Biochemist: The target is a pyridoxamine 5'-phosphate oxidase N-terminal domain-containing protein from an unclassified Methanothrix.

Target sequence: MTDDGKMYQFLNKEYISLETYKRSGKGVATPVWFVIDGDRIFIRSYANSGKVKRMRNNPNVRVAPSDALGRPHGLPIKGKAIRVDGDDEIHVSQLLYRKYGLMKMSFDLWGAIKQLDWAVFAIEI

Starting nanobody, numbered sequentially: DVQLQASGGGSVQAGGSLRLSCVASQNIFKDSVMGWYRQVPGSQRERVALIFGDFILYAGSVEGRFTISRDNAKNSIYLQMNNLKPEDSAVYYCRAQLFRSYWGQGTQVTVSS

The two are predicted to dock like this:
Amino acid sequence: MTDDGKMYQFLNKEYISLETYKRSGKGVATPVWFVIDGDRIFIRSYANSGKVKRMRNNPNVRVAPSDALGRPHGLPIKGKAIRVDGDDEIHVSQLLYRKYGLMKMSFDLWGAIKQLDWAVFAIEI
Amino acid sequence: DVQLQASGGGSVQAGGSLRLSCVASQNIFKDSVMGWYRQVPGSQRERVALIFGDFILYAGSVEGRFTISRDNAKNSIYLQMNNLKPEDSAVYYCRAQLFRSYWGQGTQVTVSS
């Protein structure tokens, strides 16, 4: 797979499997929503989740297209997770709404009811 | 930059009314779940009301007495508090939640017997 072709496997996909790593080196893979903007993948996760803590400690990740159960549908590729904020967070919110519609709104409401903050990461592959 | 500015607190006797206002930066107002929270010293902040599009949720202790509303042209939410009770005394905070929570400065509400 060429560098120019890395993104094509994520086009028109609903989920990615995001593998993050514990301090021990053990990988944990979970399905997440994502959006693409230019040559970057963006994801969000609860700020207090294990995957966010792992990405803060070790930004190296692996991603593959997946189904909602986290079963990968492609070759995992390496990426680097970078926390984003400010205008990028707002832009990603708009992209998520465009892609996921009322489901995104429902999760936003649920998160607000449960007082859960989100963190947004760019995944650079 | 994100700004939330709350106003309208004060002192009132039991049975009285107050109206709280919160203006938010336009860039977060339209997409955020907006709400009011309150805190008594020594306790955690508790949710009073949320508004998101047409969805509104109240805490049971204020339902029927408080009304949350929004004015999109002014990027504002309001909390009309009627039939106030001493147990409503608290610092009230507005919240906008997009990816993270943005909080306004608190405004004190004091209800005397």

Structural biologist: The structures, and every verdict on whether binding rises, falls or holds, are computed rather than measured.

Biochemist: Is R to K at position 100 likely to make the binder stickier?

Structural biologist: No, likely unchanged. In the binder's CDR3, R100 forms a salt bridge with target E89 but sits near the like-charged R83. Lysine leaves both and rests against target D117, so that bridge seems dispensable. The starting design remains the current lead.

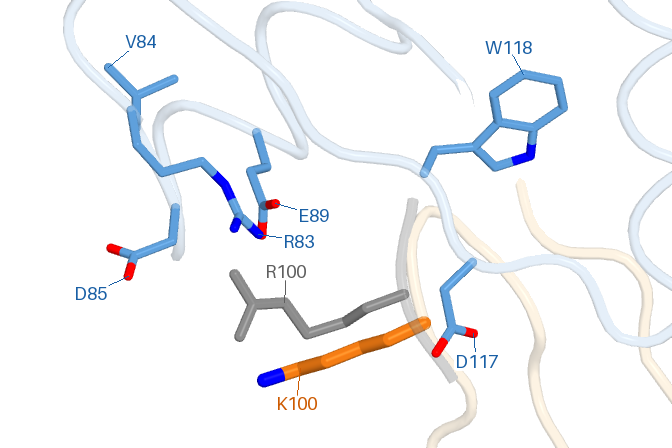
R to K at position 100 near target R83, E89 and D117, with the old side chain gray, the new one orange and target residues blue. In every panel, a dashed line is a polar contact in that particular model; some don't hold up in repeat predictions, and the text doesn't count them.

Biochemist: Is the mutant with F to W at position 52 a better binder than the current lead?

Structural biologist: No, it's predicted to be far poorer. F52, in CDR2, lies against target helix residues M105, D108 and L109. The mutant has no reliable modelled placement, but the larger indole may crowd that helix.

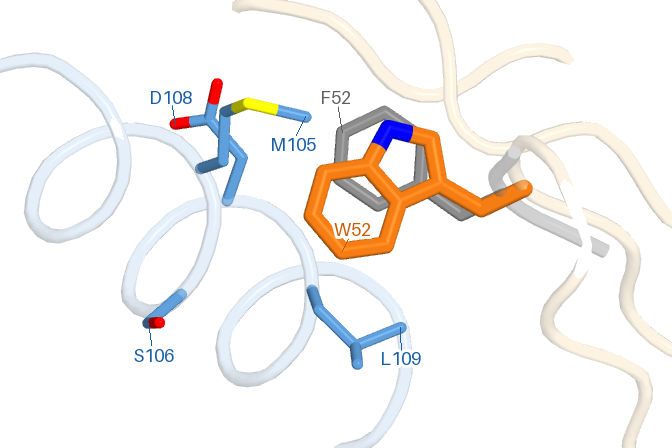
F to W at position 52, beside target M105, D108 and L109.

Biochemist: Does Q to M at position 97 weaken binding?

Structural biologist: Yes, it's predicted to be weaker. The binder's Q97, in CDR3, touches target A112 and hydrogen-bonds to the backbone of L116. The mutant's position is uncertain, though methionine lacks the amide that presumably anchors the loop here.

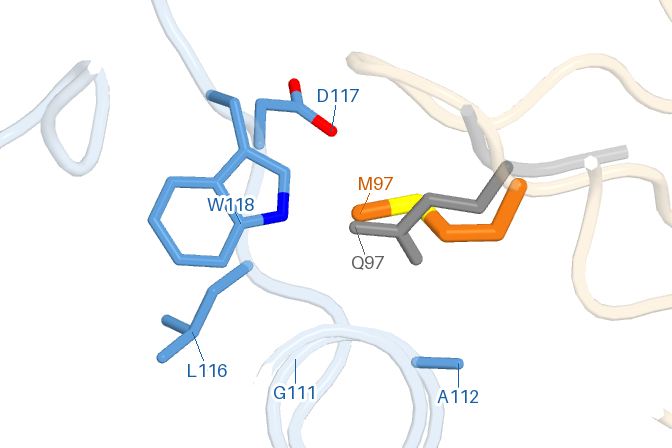
Q to M at position 97, beside target A112 and L116.

Biochemist: Is L to N at position 98 likely to make it stickier?

Structural biologist: No, likely far less sticky. L98, in CDR3, only grazes target I90, S93 and W118, and the mutant gives no trustworthy arrangement. Those light contacts don't explain so large a loss; perhaps leucine also supports the loop's shape.

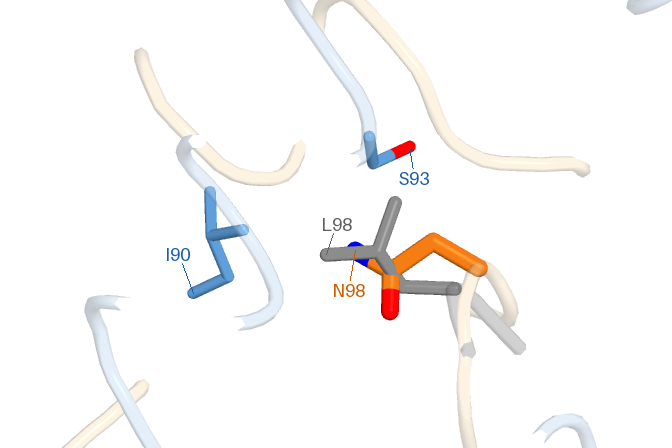
L to N at position 98, near target I90 and S93.

Biochemist: Does F to W at position 99 give a better binder?

Structural biologist: No, a poorer one, by prediction. The binder's F99 nestles among target R44, E89, V92, S93, L96, W118 and V120, and its backbone hydrogen-bonds with that of W118. The mutant can't be placed confidently; I infer that this pocket is too snug for tryptophan.

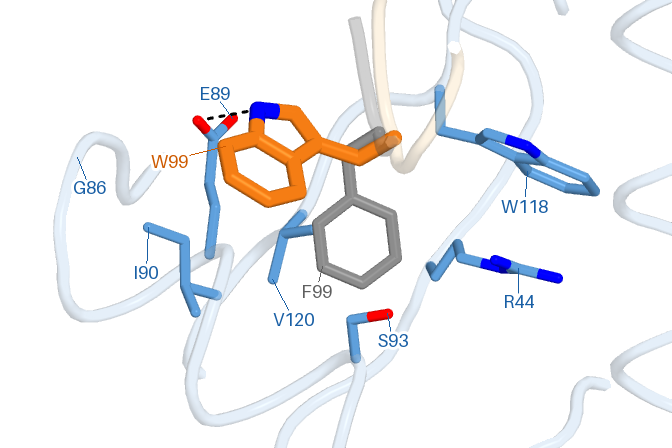
F to W at position 99, among target R44, E89, S93, W118 and V120.

Biochemist: Is binding weaker with R to G at position 95?

Structural biologist: Yes, it's expected to be weaker. R95, at the base of CDR3, hydrogen-bonds to the target's A112 backbone and leans on Q115. The new geometry is unresolved, but glycine has no side chain for either contact and may loosen the loop.

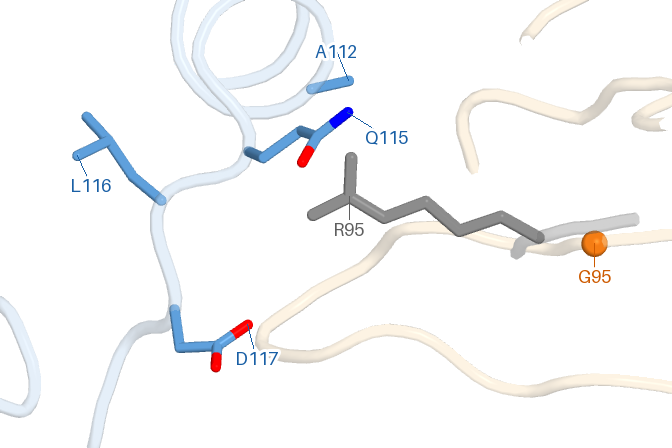
R to G at position 95, near target A112 and Q115.

Biochemist: Would R to G at position 100 make it stickier?

Structural biologist: No, likely much less sticky, with no dependable model of the complex. Glycine can't bridge to target E89, but lysine gives up that bridge harmlessly. Lost positive charge or a floppier CDR3 is a more plausible cause.

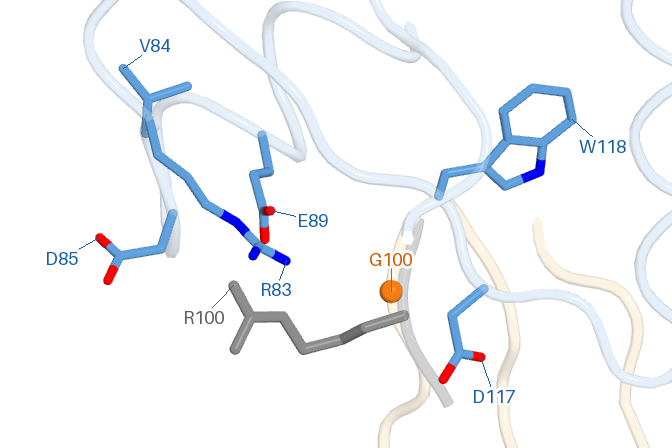
R to G at position 100, near target R83, E89 and D117.

Biochemist: Is the mutant with F to Y at position 99 the better binder?

Structural biologist: No, they're predicted to be on par. Tyrosine keeps the backbone bond to target W118, but of the pocket residues it packs only against E89. The binder's L50 and L57 also leave target I113, while R100 moves away from the repulsive R83. The contacts don't fully explain the tie, and the current lead keeps phenylalanine.

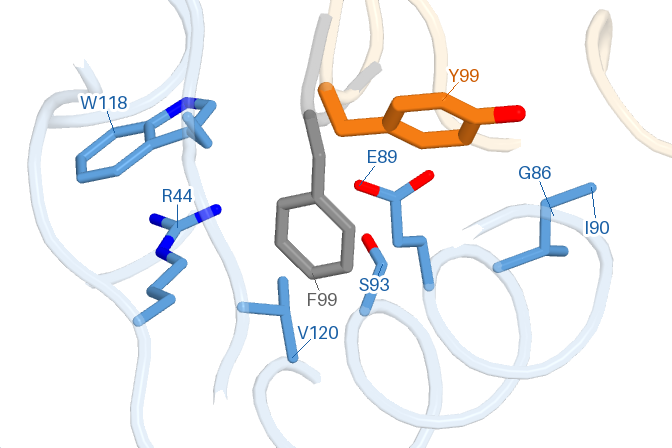
F to Y at position 99, among target R44, E89, S93 and W118.

Biochemist: Does L to D at position 98 make it a weaker binder?

Structural biologist: Yes, far weaker in the prediction, and without a credible docked arrangement. Aspartate puts a charge where leucine brushes the target's greasy I90 and W118. Since neutral asparagine also fares badly, losing the hydrophobic side chain may matter more than the charge.

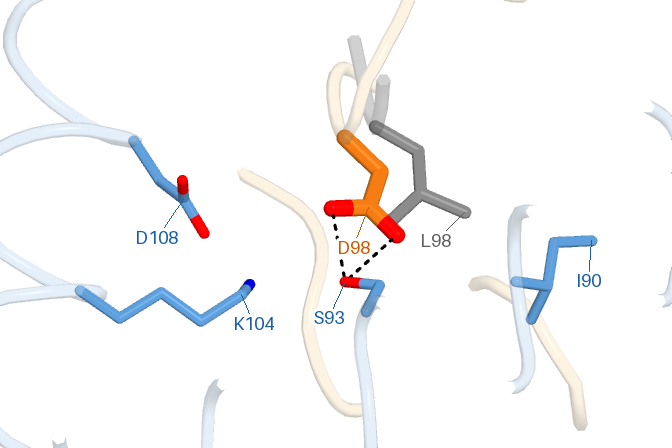
D replacing L at position 98, with target I90, S93, K104 and D108.

Biochemist: Is L to Y at position 98 likely to add stickiness?

Structural biologist: No, it's likely less sticky, though the drop is smaller than with asparagine or aspartate. Its contacts can't be assigned reliably. The ring may retain some of leucine's nonpolar character while fitting awkwardly beside target I90 and S93.

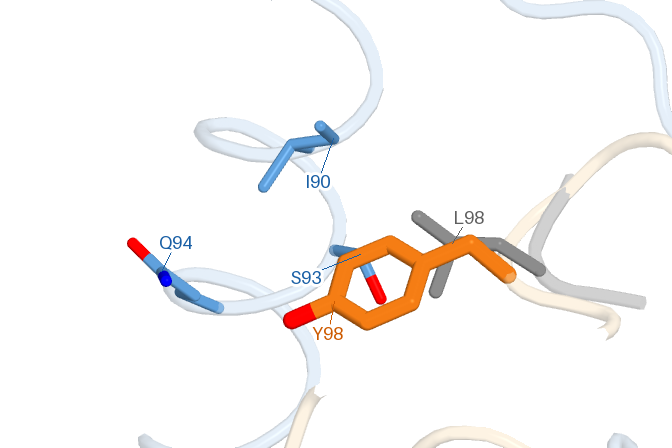
L to Y at position 98, near target I90, S93 and Q94.

Biochemist: Is the version with S to A at position 101 a better binder?

Structural biologist: Yes, it's predicted to be far better, and it becomes the current lead. The binder's S101, in CDR3, hydrogen-bonds to target D117, whereas alanine hardly touches it; binder L50 also loses contact with target I113. These losses don't explain the gain. Possibly alanine favors a more suitable loop shape.

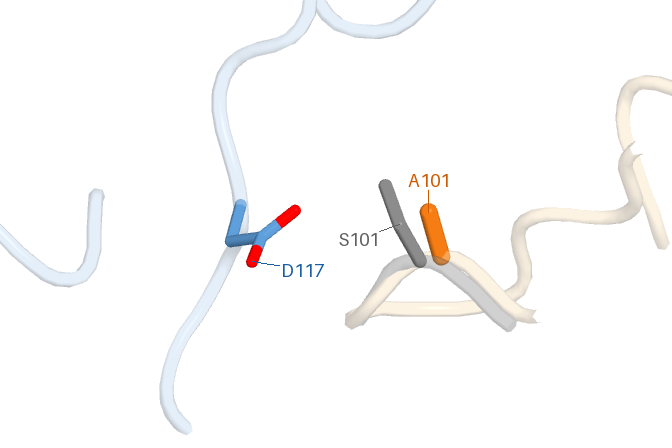
S to A at position 101, beside target D117.

Biochemist: With A101 in place, does F to H at position 52 weaken binding?

Structural biologist: No, binding is predicted to be stronger, so H52 joins A101 in the current lead. Histidine gives up phenylalanine's contact with target L109, but still packs against M105 and D108 and adds a hydrogen bond to D108. Binder F55 now reaches M105 too. A compact ring with a polar edge seems to suit this partly greasy, partly acidic surface.

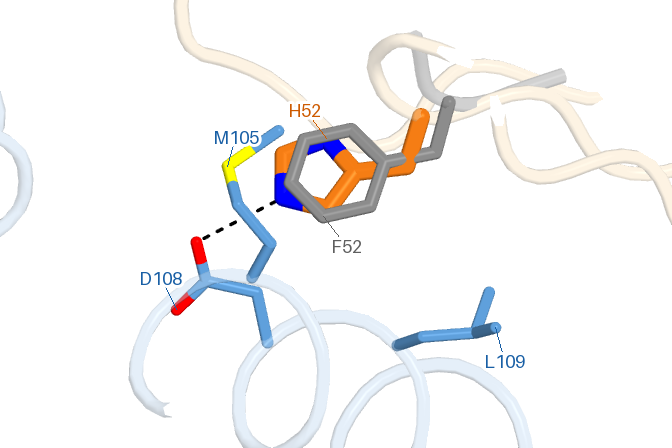
F to H at position 52, beside target M105, D108 and L109.

Biochemist: Is L to A at position 98 likely to make this lead stickier?

Structural biologist: No, likely far less sticky. In the current lead, L98 sits against target E89, I90 and S93, while alanine merely skims W118. Binder F99 loses target R44 and S93, and binder I28 loses I90. The binder's R95 and Q97 pick up target Q115 and A112, apparently too little compensation. Leucine may help seat its neighbors.

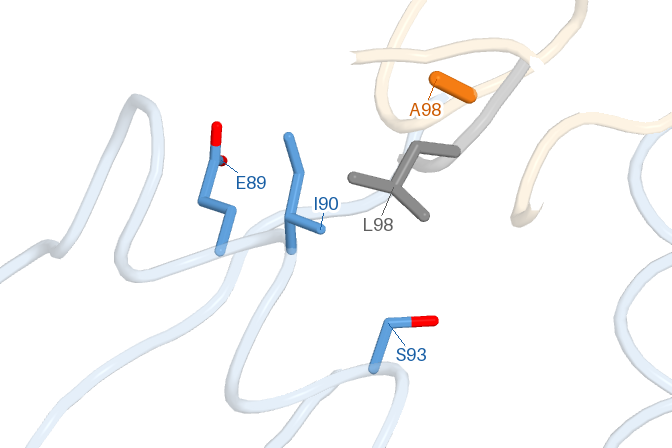
L to A at position 98, near target E89, I90 and S93.

Biochemist: Does G to L at position 53 make a better binder than the current lead?

Structural biologist: No, the prediction is a poorer one. G53, in CDR2, scarcely meets target M105, whereas leucine packs against the target's M105 and Y97. Added contact doesn't account for a loss; the turn may need glycine's backbone freedom.

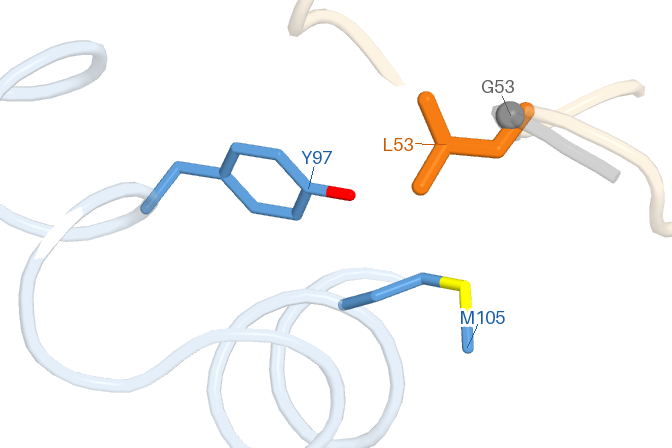
G to L at position 53, beside target Y97 and M105.

Biochemist: In the current lead, does R to G at position 100 weaken binding?

Structural biologist: Yes, it's modelled as weaker. Here arginine only brushes target D117 and W118, and glycine brushes D117. The larger changes are next door: binder L98 leaves target E89 and S93, and A101 loses the backbone hydrogen bond it makes to D117 in this lead, although Q97 gains target A112. That suggests position 100 helps hold CDR3 in shape.

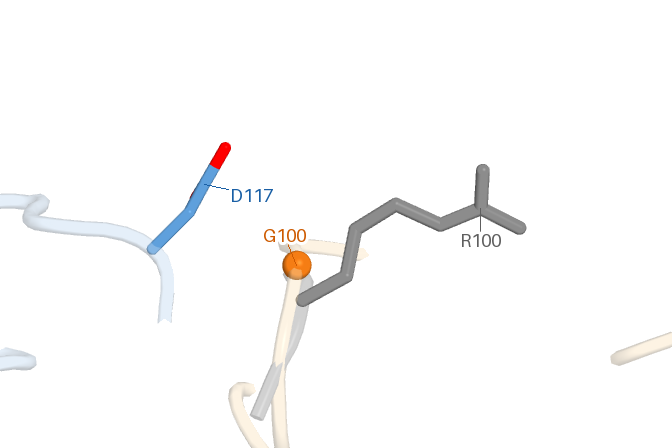
R to G at position 100, beside target D117.

Biochemist: Is D to E at position 31 likely to make it stickier?

Structural biologist: No, likely about the same. D31, in CDR1, hydrogen-bonds to target Q94; the longer glutamate bonds to S93 and rests against Q94. Binder Q97 trades its bond to target L116 for contact with A112, and L98 slips off E89 and S93. The changes may roughly cancel, and D31 stays.

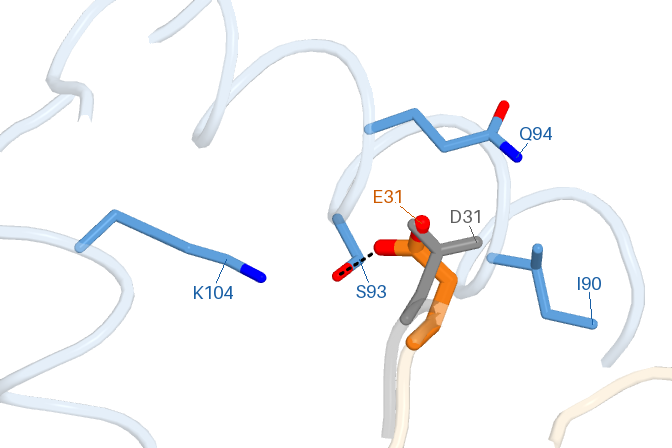
D to E at position 31, near target S93 and Q94.

Biochemist: Is the mutant with L to V at position 98 a better binder?

Structural biologist: No, it's expected to be poorer. Leucine packs on target E89, I90 and S93, but valine makes only glancing contact with E89, S93 and W118. Binder F55 also loses target M105. Valine is hydrophobic but probably too short, so leucine's reach appears to matter too.

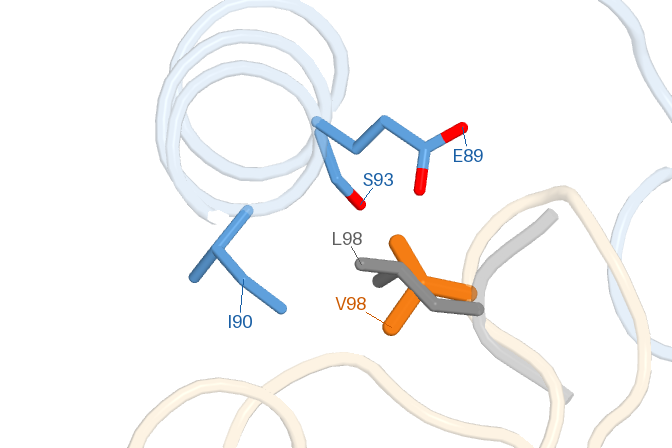
L to V at position 98, near target E89, I90 and S93.

Biochemist: Does H to N at position 52 make it a weaker binder?

Structural biologist: Yes, far weaker by prediction. Asparagine hydrogen-bonds to the target's M105 backbone, but loses histidine's packing and its bond to D108. Binder D31, F55 and L98 lose target Q94, M105 and E89 respectively, while L50 and Q97 gain I113 and A112. Polarity alone seems insufficient without a suitably sized ring.

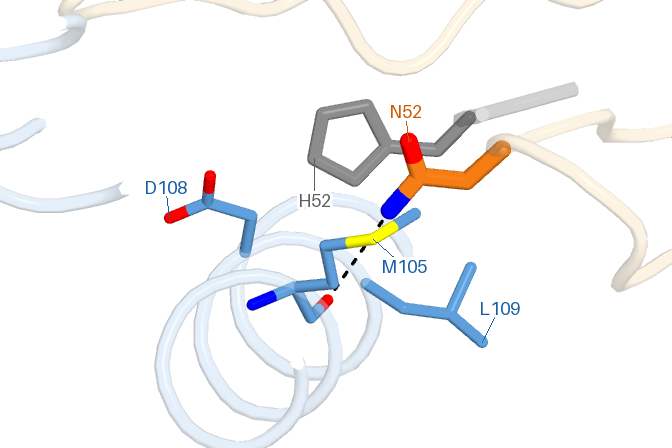
H to N at position 52, beside target M105, D108 and L109.

Biochemist: Which design comes out best overall?

Structural biologist: The one combining S to A at position 101 with F to H at position 52. It is predicted to bind far better than the start, and its interface is modelled with confidence.

Final sequence: DVQLQASGGGSVQAGGSLRLSCVASQNIFKDSVMGWYRQVPGSQRERVALIHGDFILYAGSVEGRFTISRDNAKNSIYLQMNNLKPEDSAVYYCRAQLFRAYWGQGTQVTVSS

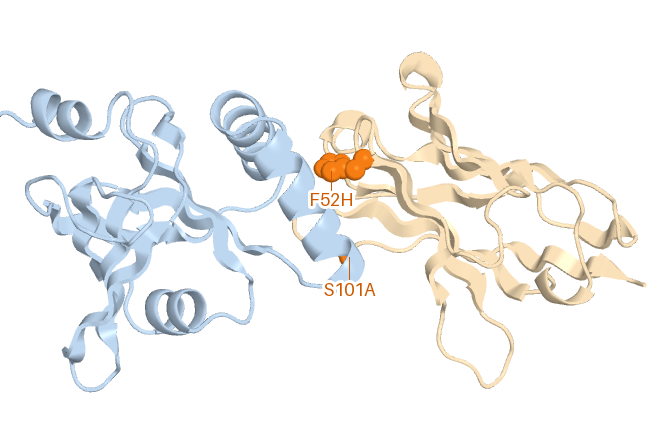
The final complex, with the target pale blue, the binder pale orange and side chains that differ from the start as orange spheres.

Biochemist: So what does this target want from a binder?

Structural biologist: The predictions favor a CDR3 with F99 in the pocket around target R44, L96, W118 and V120, its backbone paired with W118; tyrosine is tolerated there. They favor leucine at 98 against target E89, I90 and S93, glutamine at 97 bonding to the L116 backbone, and alanine over serine at 101. Position 100 accepts arginine or, in the starting design, lysine.

In CDR2, they favor histidine at 52, which both packs and hydrogen-bonds at target D108, and glycine over leucine at 53. The binder's hydrophobic V33, L50, F55 and L57 cover the target helix from M105 to I113, although none is tested by mutation. Either acidic residue serves at position 31, near target Q94.

They disfavor tryptophan at 52 or 99, asparagine at 52, methionine at 97, glycine at 95 or 100, and shorter, polar or aromatic replacements for L98.